Client: A phenylalanine near the end of the target sits among several greasy side chains of my binder. The target is a DUF3783 domain-containing protein from Clostridia, and the binder is an 87-residue minibinder.

Target sequence: MSKLLLINITDADKIRRLVSPMNIPAETVHPSDFDKTLVSLASARQKETPVPIGTDASIFKDSLLIFCDVPEKKFDKILFKLRQSKISVDYKAILTPTNSKWTVKRLMLELGREHAAFISMHKG

Starting binder: PSEAEREFEELFRRLEKYKDNPNYSKLYQLMRELYEAYRRGAPKEELERMLDELFEEALEALNDAYTTRQRPFKEAVEVLHRMVKAR

Predicted complex (target, then binder):
Amino acid sequence: MSKLLLINITDADKIRRLVSPMNIPAETVHPSDFDKTLVSLASARQKETPVPIGTDASIFKDSLLIFCDVPEKKFDKILFKLRQSKISVDYKAILTPTNSKWTVKRLMLELGREHAAFISMHKG
Amino acid sequence: PSEAEREFEELFRRLEKYKDNPNYSKLYQLMRELYEAYRRGAPKEELERMLDELFEEALEALNDAYTTRQRPFKEAVEVLHRMVKAR
Repeated sequence: MSKLLLINITDADKIRRLVSPMNIPAETVHPSDFDKTLVSLASARQKETPVPIGTDASIFKDSLLIFCDVPEKKFDKILFKLRQSKISVDYKAILTPTNSKWTVKRLMLELGREHAAFISMHKG
Repeated sequence: PSEAEREFEELFRRLEKYKDNPNYSKLYQLMRELYEAYRRGAPKEELERMLDELFEEALEALNDAYTTRQRPFKEAVEVLHRMVKAR
């Protein structure tokens, strides 16, 4: 079942509206769930959004959009629309067998490490 | 052709199916242009400007760390980078 997981995305409503015509739900993952695995978050029909309690600390600054079971044609369409709409997302990832048992926190760390390595290759 | 050139050509051949995909077509074209300039012996300064442009497009187009689709793009950019810096 197709789903987007949204992490630290300021334009979350814009993304929801963008993908609603494609019948793809977009669900926000709150920091209290960053220790859950990608597969568990992708599989779960959702629970009520927790009310934030004293959460203004900038613990996780980077935004992340995770594509879960999205068909290739829709995946390409979403990527194009995000770029066309200038919606800013720091990282995008696809749920795969390799990363499915990783927590959100681990995925964020791995993406940051890979991005830093790519940047370091060019800029030194 | 050198080992790096053969490595790039193999990766680039796998990417041809994306040459008209609007998410990747600019990246594909920049890679082709840089490689062609490299092969014709363009000055290093020109190659470095083309590499900077390629890298900026790669950052915009390639933001998915765990897909077999985008990994060959990242690898091809890395090979071109090595080729330009080695000259």

Consultant: That is the target's Phe118. Every structure and binding effect I describe is a prediction, with no measurement behind it. The binder's third and fourth helices lie against the helix carrying Phe118, the loop between them passes target Lys92 and Ile94, and an earlier loop meets target Asp76 and Phe80. The starting design is the current lead, and each candidate is built on whichever design leads at the time.

Client: Is it true, as my colleague thinks, that tryptophan in place of Tyr24, tyrosine in place of Phe55 and phenylalanine in place of Tyr66 weaken binding?

Consultant: Yes, the prediction sides with your colleague. On the third helix, Tyr55 keeps target Phe118 and His122 but lets go of Ile119 and Met121. In the loop, Phe66 gives up the tyrosine's contacts with target Trp102, Leu107, Glu110 and Leu111. Position 24 stays marginal, and binder Arg69 loses its salt bridges. No single mutation can take the blame.

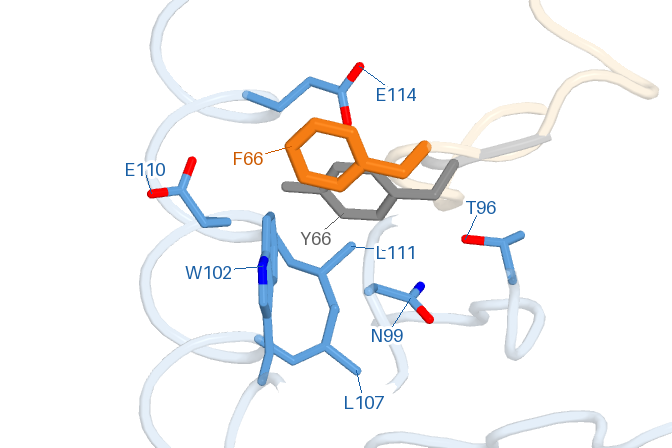
Phenylalanine in place of Tyr66 near target Trp102, Leu107 and Leu111, with the old side chain gray, the new one orange and target residues blue. Throughout, dashed lines are the polar contacts of just the one model drawn; the text counts only contacts that most of the models share.

Client: In which direction do methionine in place of Asn23, threonine in place of Phe55 and tyrosine in place of Ala65 push binding?

Consultant: Sharply downward, as computed. In the current lead, Asn23 hydrogen-bonds to the target backbone at Asp76 and Phe80, Phe55 rests on the Phe118 patch, and Ala65 only grazes the target. This candidate has no reliable modelled placement, so its contacts cannot explain the drop.

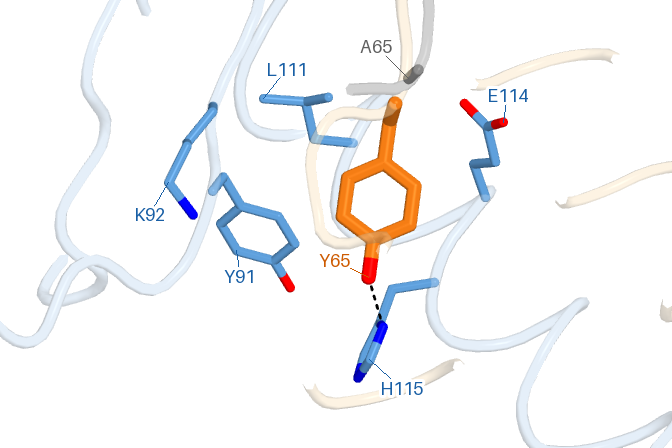
Tyrosine in place of Ala65, with target Lys92, Leu111 and Glu114.

Client: How does leucine in place of Phe55 look for binding?

Consultant: Poor; predicted binding deteriorates. The phenylalanine spans target Phe118, Ile119, Met121 and His122, whereas leucine reaches only His122. Binder Asp52 also loses its hydrogen bond to that histidine. I infer that being hydrophobic is not enough here, and that the patch suits a broad, nonpolar ring.

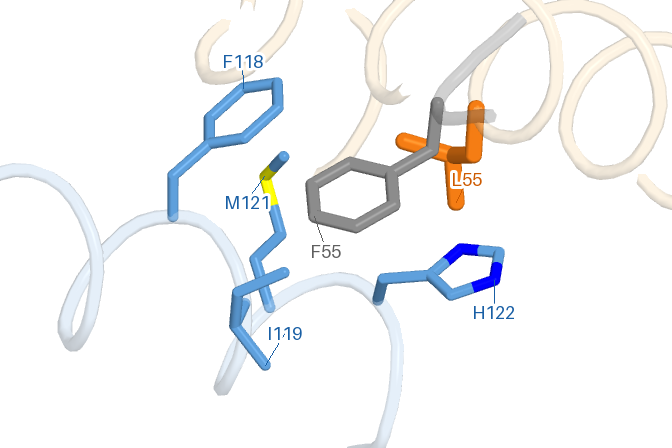
Leucine in place of Phe55, with target Phe118, Ile119, Met121 and His122.

Client: Gain, loss or no change from glutamate in place of Gln29, glutamate in place of Asp52 and threonine in place of Asn63?

Consultant: A predicted loss. Glu52 leans on target His122 without the hydrogen bond that aspartate makes. Thr63 adds contact with target Phe75 and Leu79, but the backbone pairing with target Lys92 shifts from binder position 63 to 64. Position 29, on the second helix, makes no lasting contact either way. The missing bond or the shifted loop could be responsible.

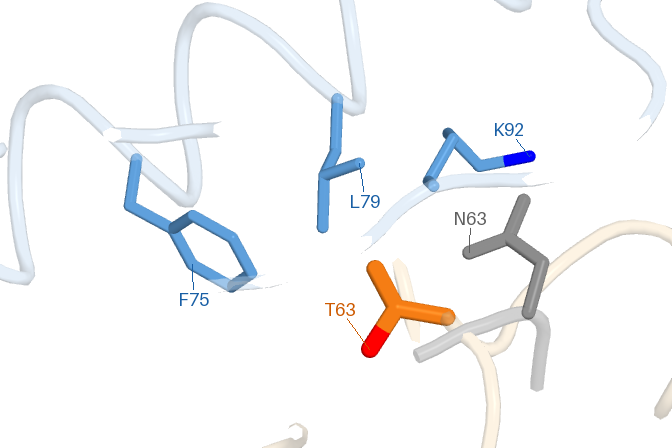
Threonine in place of Asn63, with target Phe75, Leu79 and Lys92.

Client: Tell me whether the candidate with tryptophan in place of Glu57, lysine in place of Tyr66 and asparagine in place of Arg69 gains or loses affinity.

Consultant: It is expected to lose affinity. Trp57 cannot keep the salt bridge to target Arg83, and the short, neutral Asn69 drops those to target Glu72 and Asp76. Lys66 trades the tyrosine's packing for a salt bridge with target Glu114, which apparently does not make up the difference.

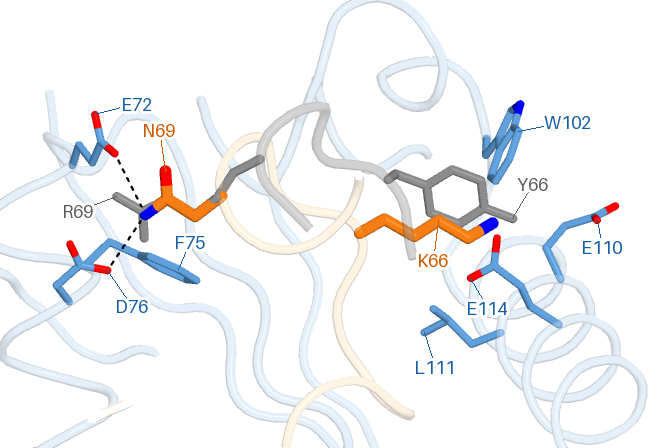
Lysine in place of Tyr66 and asparagine in place of Arg69, with target Glu72, Asp76 and Glu114.

Client: My colleague expects poorer binding from isoleucine in place of Phe55, aspartate in place of Glu57 and glutamine in place of Glu60. Is that so?

Consultant: Yes, modelled binding is weaker. Both glutamates on the third helix pair with target Arg83, and neither the shorter aspartate nor the uncharged glutamine does. Ile55 keeps target Met121 and His122 but misses Phe118 and Ile119. Charge pairing and packing suffer together, so I cannot separate their costs.

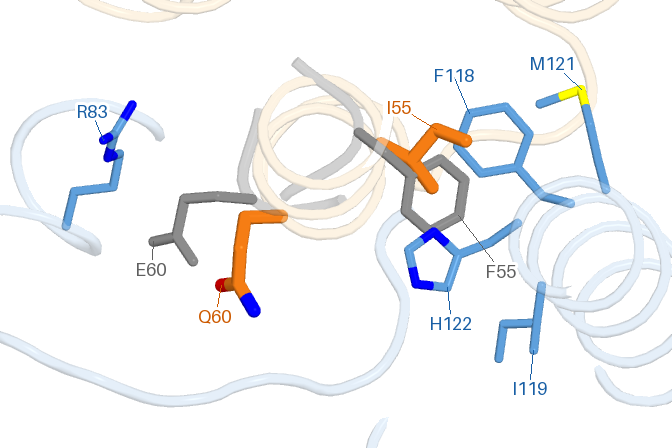
Isoleucine in place of Phe55 and glutamine in place of Glu60, with target Arg83, Phe118 and His122.

Client: Which way does binding move with glutamine in place of Asn21, lysine in place of Arg69 and alanine in place of Val77?

Consultant: Downward, in the prediction. Gln21 loses the hydrogen bond to target Asp76, and Ala77 falls short of target Phe118. Lys69 preserves the salt bridges to target Glu72 and Asp76, but not the arginine's packing against Glu72 and Phe75. Keeping the charge does not rescue this combination.

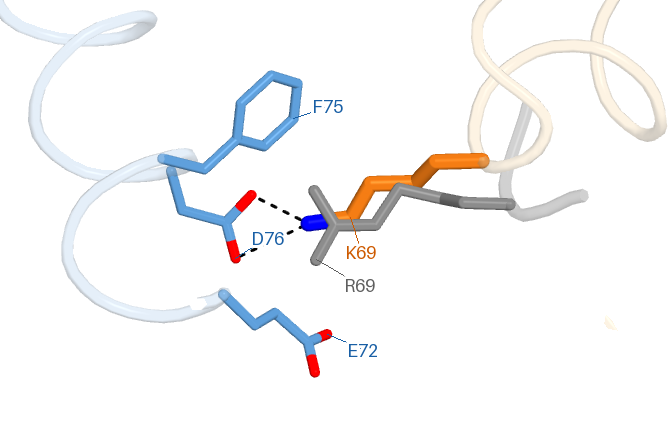
Lysine in place of Arg69, with target Glu72, Phe75 and Asp76.

Client: How do serine in place of Asn23, leucine in place of Tyr24 and proline in place of Glu57 look?

Consultant: Poor, with computed binding falling. Ser23 lacks the asparagine's hydrogen bonds to the target backbone, binder Pro22 comes off target Phe80, and Leu24 loses even the tyrosine's faint contact. Pro57 removes a salt bridge to target Arg83 and may strain the third helix. New contacts elsewhere, such as binder Leu62 against target Phe118, do not compensate.

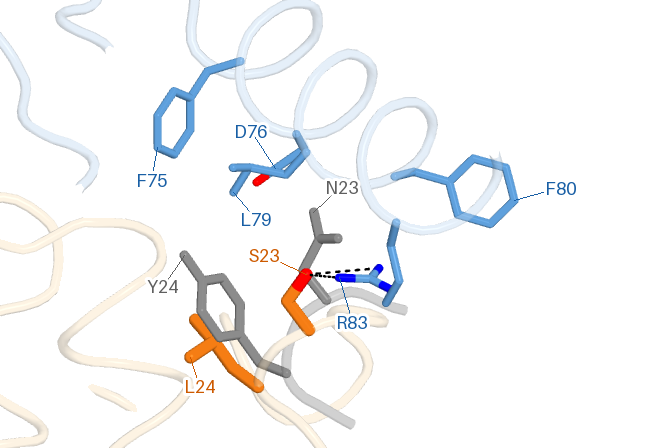
Serine in place of Asn23 and leucine in place of Tyr24, with target Asp76, Phe80 and Arg83.

Client: Gain, loss or no change from tryptophan in place of Leu59, lysine in place of Ala65 and tryptophan in place of Glu78?

Consultant: Loss, as modelled. Trp59 adds target His115 to the leucine's contacts with Phe118 and Ile119, while Trp78 simply keeps target Met121 and Lys65 remains peripheral. However, binder Asp52, Phe55 and Ala58 each lose a contact with that same target helix. The added bulk may hold those neighbors away.

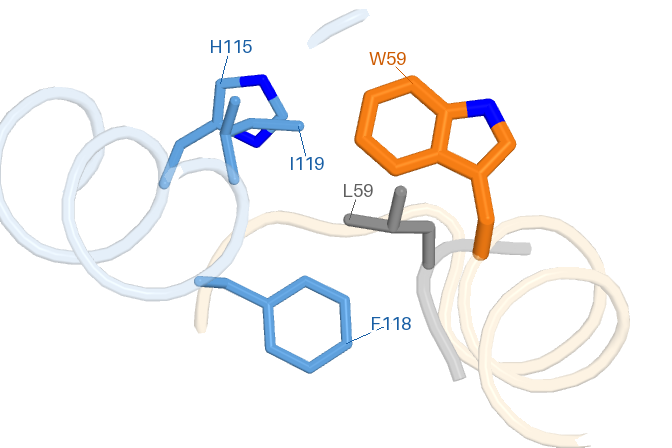
Tryptophan in place of Leu59, with target His115, Phe118 and Ile119.

Client: Tell me whether tryptophan in place of Tyr66 gains or loses affinity.

Consultant: Neither; predicted affinity is about the same. The larger ring lies against target Trp102, Leu107, Glu110 and Leu111, just as tyrosine does, so there seems to be room for it but no reward. The starting design remains the current lead.

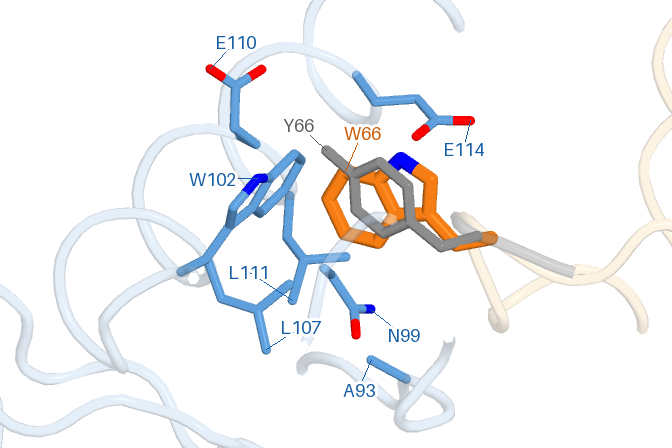
Tryptophan in place of Tyr66, with target Trp102, Leu107, Glu110 and Leu111.

Client: Is it true, as my colleague thinks, that the candidate with valine in place of Asp64 binds more poorly than the current lead?

Consultant: No, it is predicted to bind far more strongly. Aspartate only skims the target, whereas valine settles among its Phe67, Phe75, Leu79, Lys92, Ala93 and Ile94. Burying a charge in such a largely nonpolar pocket is costly, which probably explains why valine suits it better. Binder Ala65 now forms backbone hydrogen bonds with target Lys92 and Ile94, much as adjacent strands do. Binder Asn63 gives up its own backbone bond, and Val77 leaves target Phe118. This candidate becomes the current lead.

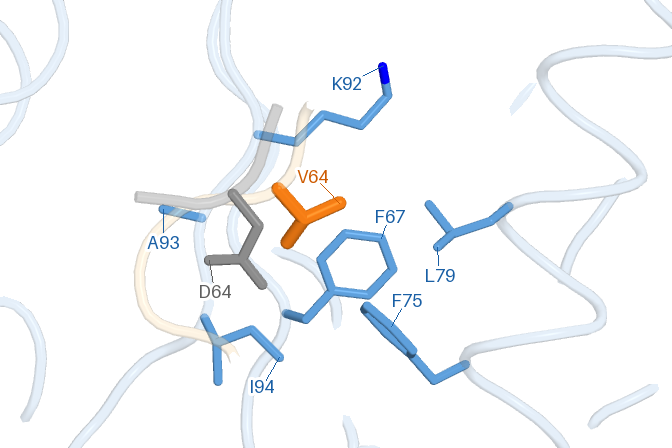
Valine in place of Asp64, with target Phe67, Phe75, Leu79 and Ile94.

Client: In which direction does leucine in place of Val64 push binding?

Consultant: Steeply downward, by the prediction. Leucine keeps most of the valine's partners but misses target Leu79. Binder Ala65 and Tyr66 come off target Ala93, and Tyr66 loses a hydrogen bond to target Glu114, while binder Asn63 finds new ones. The longer side chain may unseat the loop, though these modest changes hardly explain so large a drop.

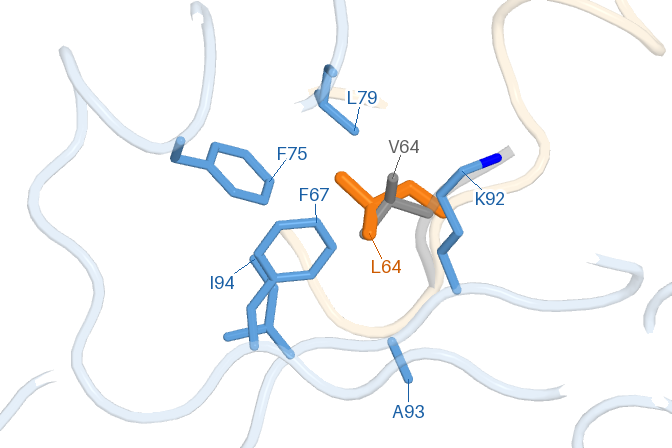
Leucine in place of Val64, with target Phe67, Phe75, Leu79 and Ala93.

Client: How do tyrosine in place of Phe55, valine in place of Leu59 and serine in place of Tyr66 look for binding?

Consultant: Poor; modelled binding deteriorates. Tyr55 loses target Ile119, as does the shorter Val59, which now only brushes Phe118. Ser66 exchanges the tyrosine's broad contacts for a hydrogen bond to target Asn99. Thinner cover over Phe118 and Ile119 is a plausible cause, but these mutations come together.

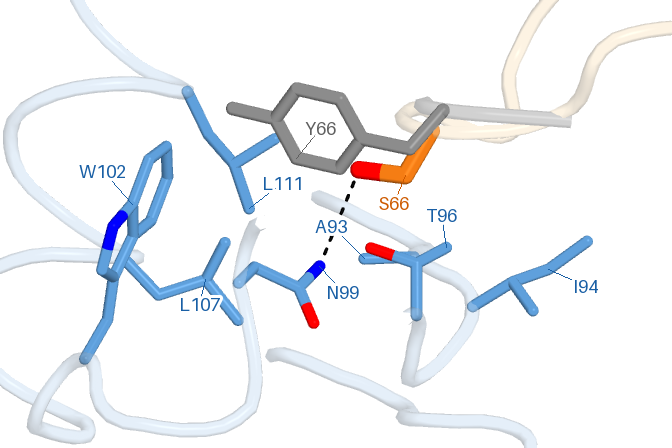
Serine in place of Tyr66, with target Asn99, Trp102 and Leu111.

Client: Gain, loss or no change from arginine in place of Tyr24, arginine in place of Ala61 and leucine in place of Val64?

Consultant: A large predicted loss. In the current lead, Tyr24 and Ala61 are at the fringe of the interface, the latter near target Arg83, while Val64 fills the pocket. No dependable bound arrangement emerges for this candidate. Leucine alone is already very costly, so the role of the arginines is unclear.

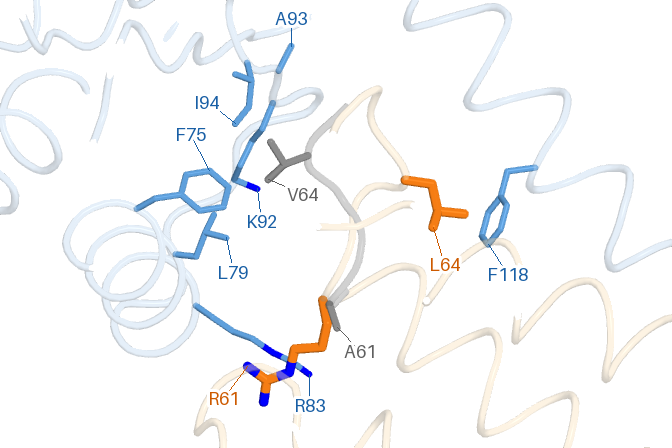
Leucine in place of Val64 and arginine in place of Ala61, laid onto the earlier design's pose, with target Phe75, Leu79 and Arg83.

Client: Tell me whether asparagine in place of Val64 gains or loses affinity.

Consultant: It loses computed affinity. Asparagine leaves the pocket for target Asp90, Tyr91 and His115, hydrogen-bonding to His115 and the backbone of Asp90. Binder Ala65 also loses its backbone bond to target Ile94. As with aspartate, a polar side chain seems poorly suited to anchoring the loop in that pocket.

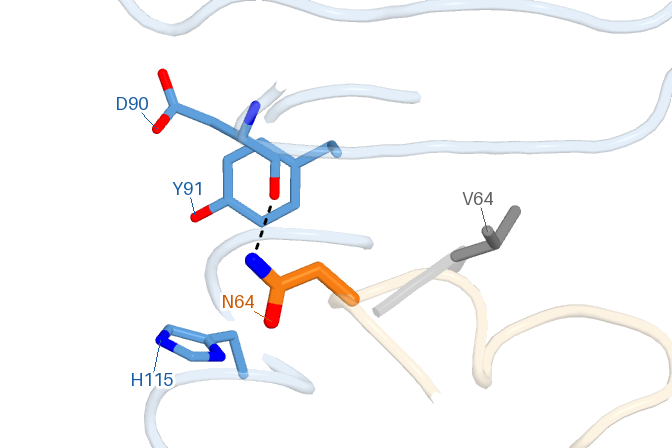
Asparagine in place of Val64, with the old binder laid onto the new pose beside target Asp90, Tyr91 and His115.

Client: My colleague thinks aspartate in place of Lys26, glycine in place of Tyr66 and asparagine in place of Thr67 weaken binding. What is your opinion?

Consultant: On the contrary, predicted binding is stronger. Asn67 keeps the threonine's contact with target Ile94 and adds Phe75, while binder Lys74 gains a salt bridge to target Glu114 and rests against Phe118. Gly66 sheds the tyrosine's packing and hydrogen bond, and position 26 has no stable contact before or after. Glycine's flexibility may let the loop settle better, but no mutation can be credited alone. All three join Val64 in the current lead.

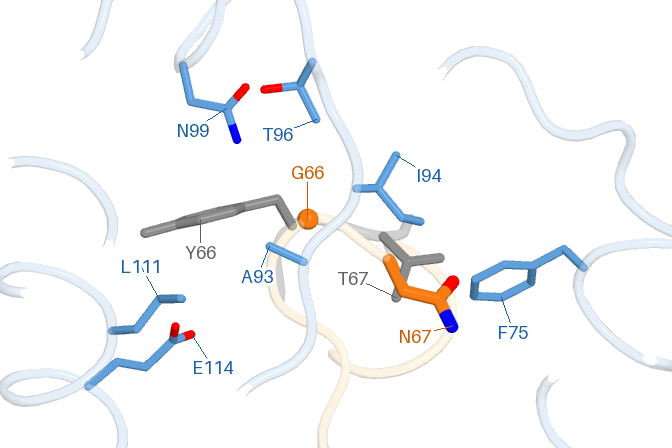
Glycine in place of Tyr66 and asparagine in place of Thr67, with target Phe75, Ile94 and Thr96.

Client: In which direction does proline in place of Thr68 push binding?

Consultant: Nowhere much; modelled binding stays put. Neither residue steadily touches the target, and position 68 is at the start of the fourth helix, where proline is often tolerated. Binder Lys74 loses its salt bridge to target Glu114 without evident cost. The current lead keeps threonine.

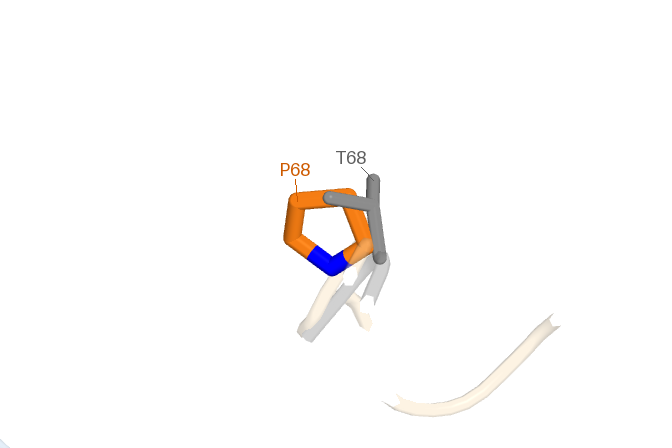
Proline in place of Thr68, with no target residue near enough to be drawn.

Client: How does proline in place of Ala65 look for binding?

Consultant: Poor; binding is expected to weaken. Alanine pairs its backbone with target Lys92 and Ile94 and touches Ala93, whereas proline lies against target Leu111 and Glu114 instead. Proline has no backbone amide hydrogen to donate and restricts the chain's shape, which likely breaks the pairing.

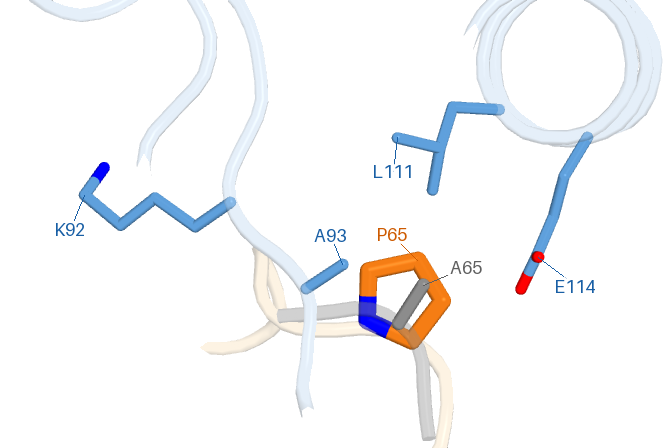
Proline in place of Ala65, with target Lys92, Ala93, Leu111 and Glu114.

Client: Gain, loss or no change from asparagine in place of His81?

Consultant: Essentially no predicted change. On the fourth helix, histidine hydrogen-bonds to the backbone of target Met121 and His122 and leans on Met121. Asparagine keeps only the bond to Met121. Binder Leu51 and Lys85 pick up contacts with target His122, while binder Phe55 and Lys74 lose some of theirs, so the changes may cancel. The mutation is not carried forward.

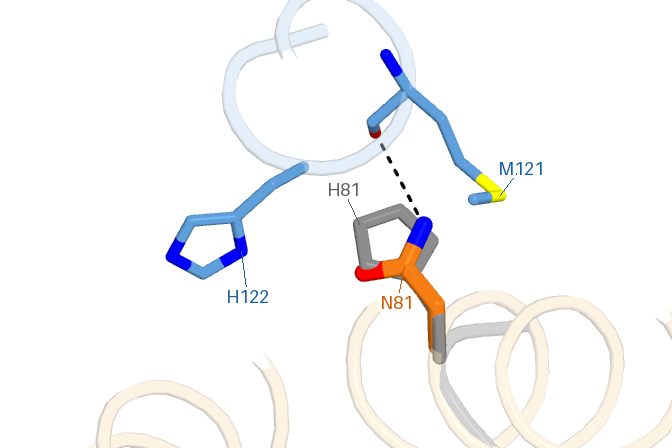
Asparagine in place of His81, with target Met121 and His122.

Client: Which design comes out best overall?

Consultant: The one with aspartate in place of Lys26, valine in place of Asp64, glycine in place of Tyr66 and asparagine in place of Thr67. It is predicted to bind far better than the start, and its modelled interface is a confident one.

Final binder: PSEAEREFEELFRRLEKYKDNPNYSDLYQLMRELYEAYRRGAPKEELERMLDELFEEALEALNVAGNTRQRPFKEAVEVLHRMVKAR

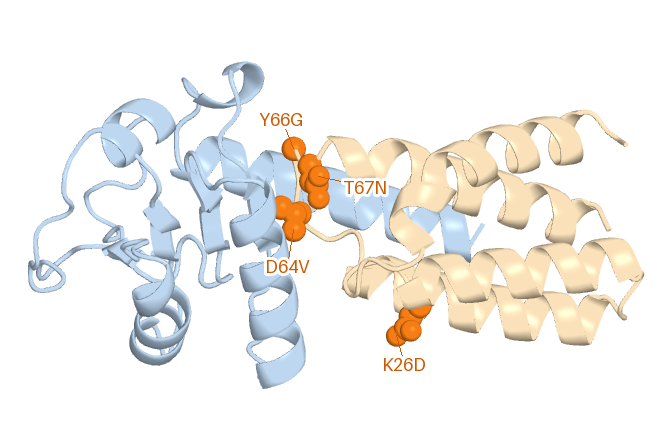
The whole final complex, with the target pale blue, the binder pale orange and side chains that differ from the start as orange spheres.

Client: What does this target want from a binder?

Consultant: Above all, the predictions favor a compact, nonpolar side chain at binder position 64, in the pocket formed by target Phe67, Phe75, Leu79 and Ile94. Valine suits it better than the longer leucine or the polar aspartate and asparagine. Position 65 should have a backbone free to pair with target Lys92 and Ile94, so avoid proline there. An aromatic ring at 66 is dispensable despite its broad contacts, at least when glycine comes with Asn67 and Asp26.

Against target Phe118 and Ile119, the predictions favor phenylalanine at binder position 55 and, less certainly, leucine at 59. They also lean toward keeping the binder's polar rim: Asn21 and Asn23 by target Asp76 and Phe80, glutamates at 57 and 60 by target Arg83, and Arg69 by target Glu72 and Asp76. That evidence comes only from combined mutations, but it argues against shortening or neutralizing those side chains, and against crowding the Phe118 helix with extra bulk.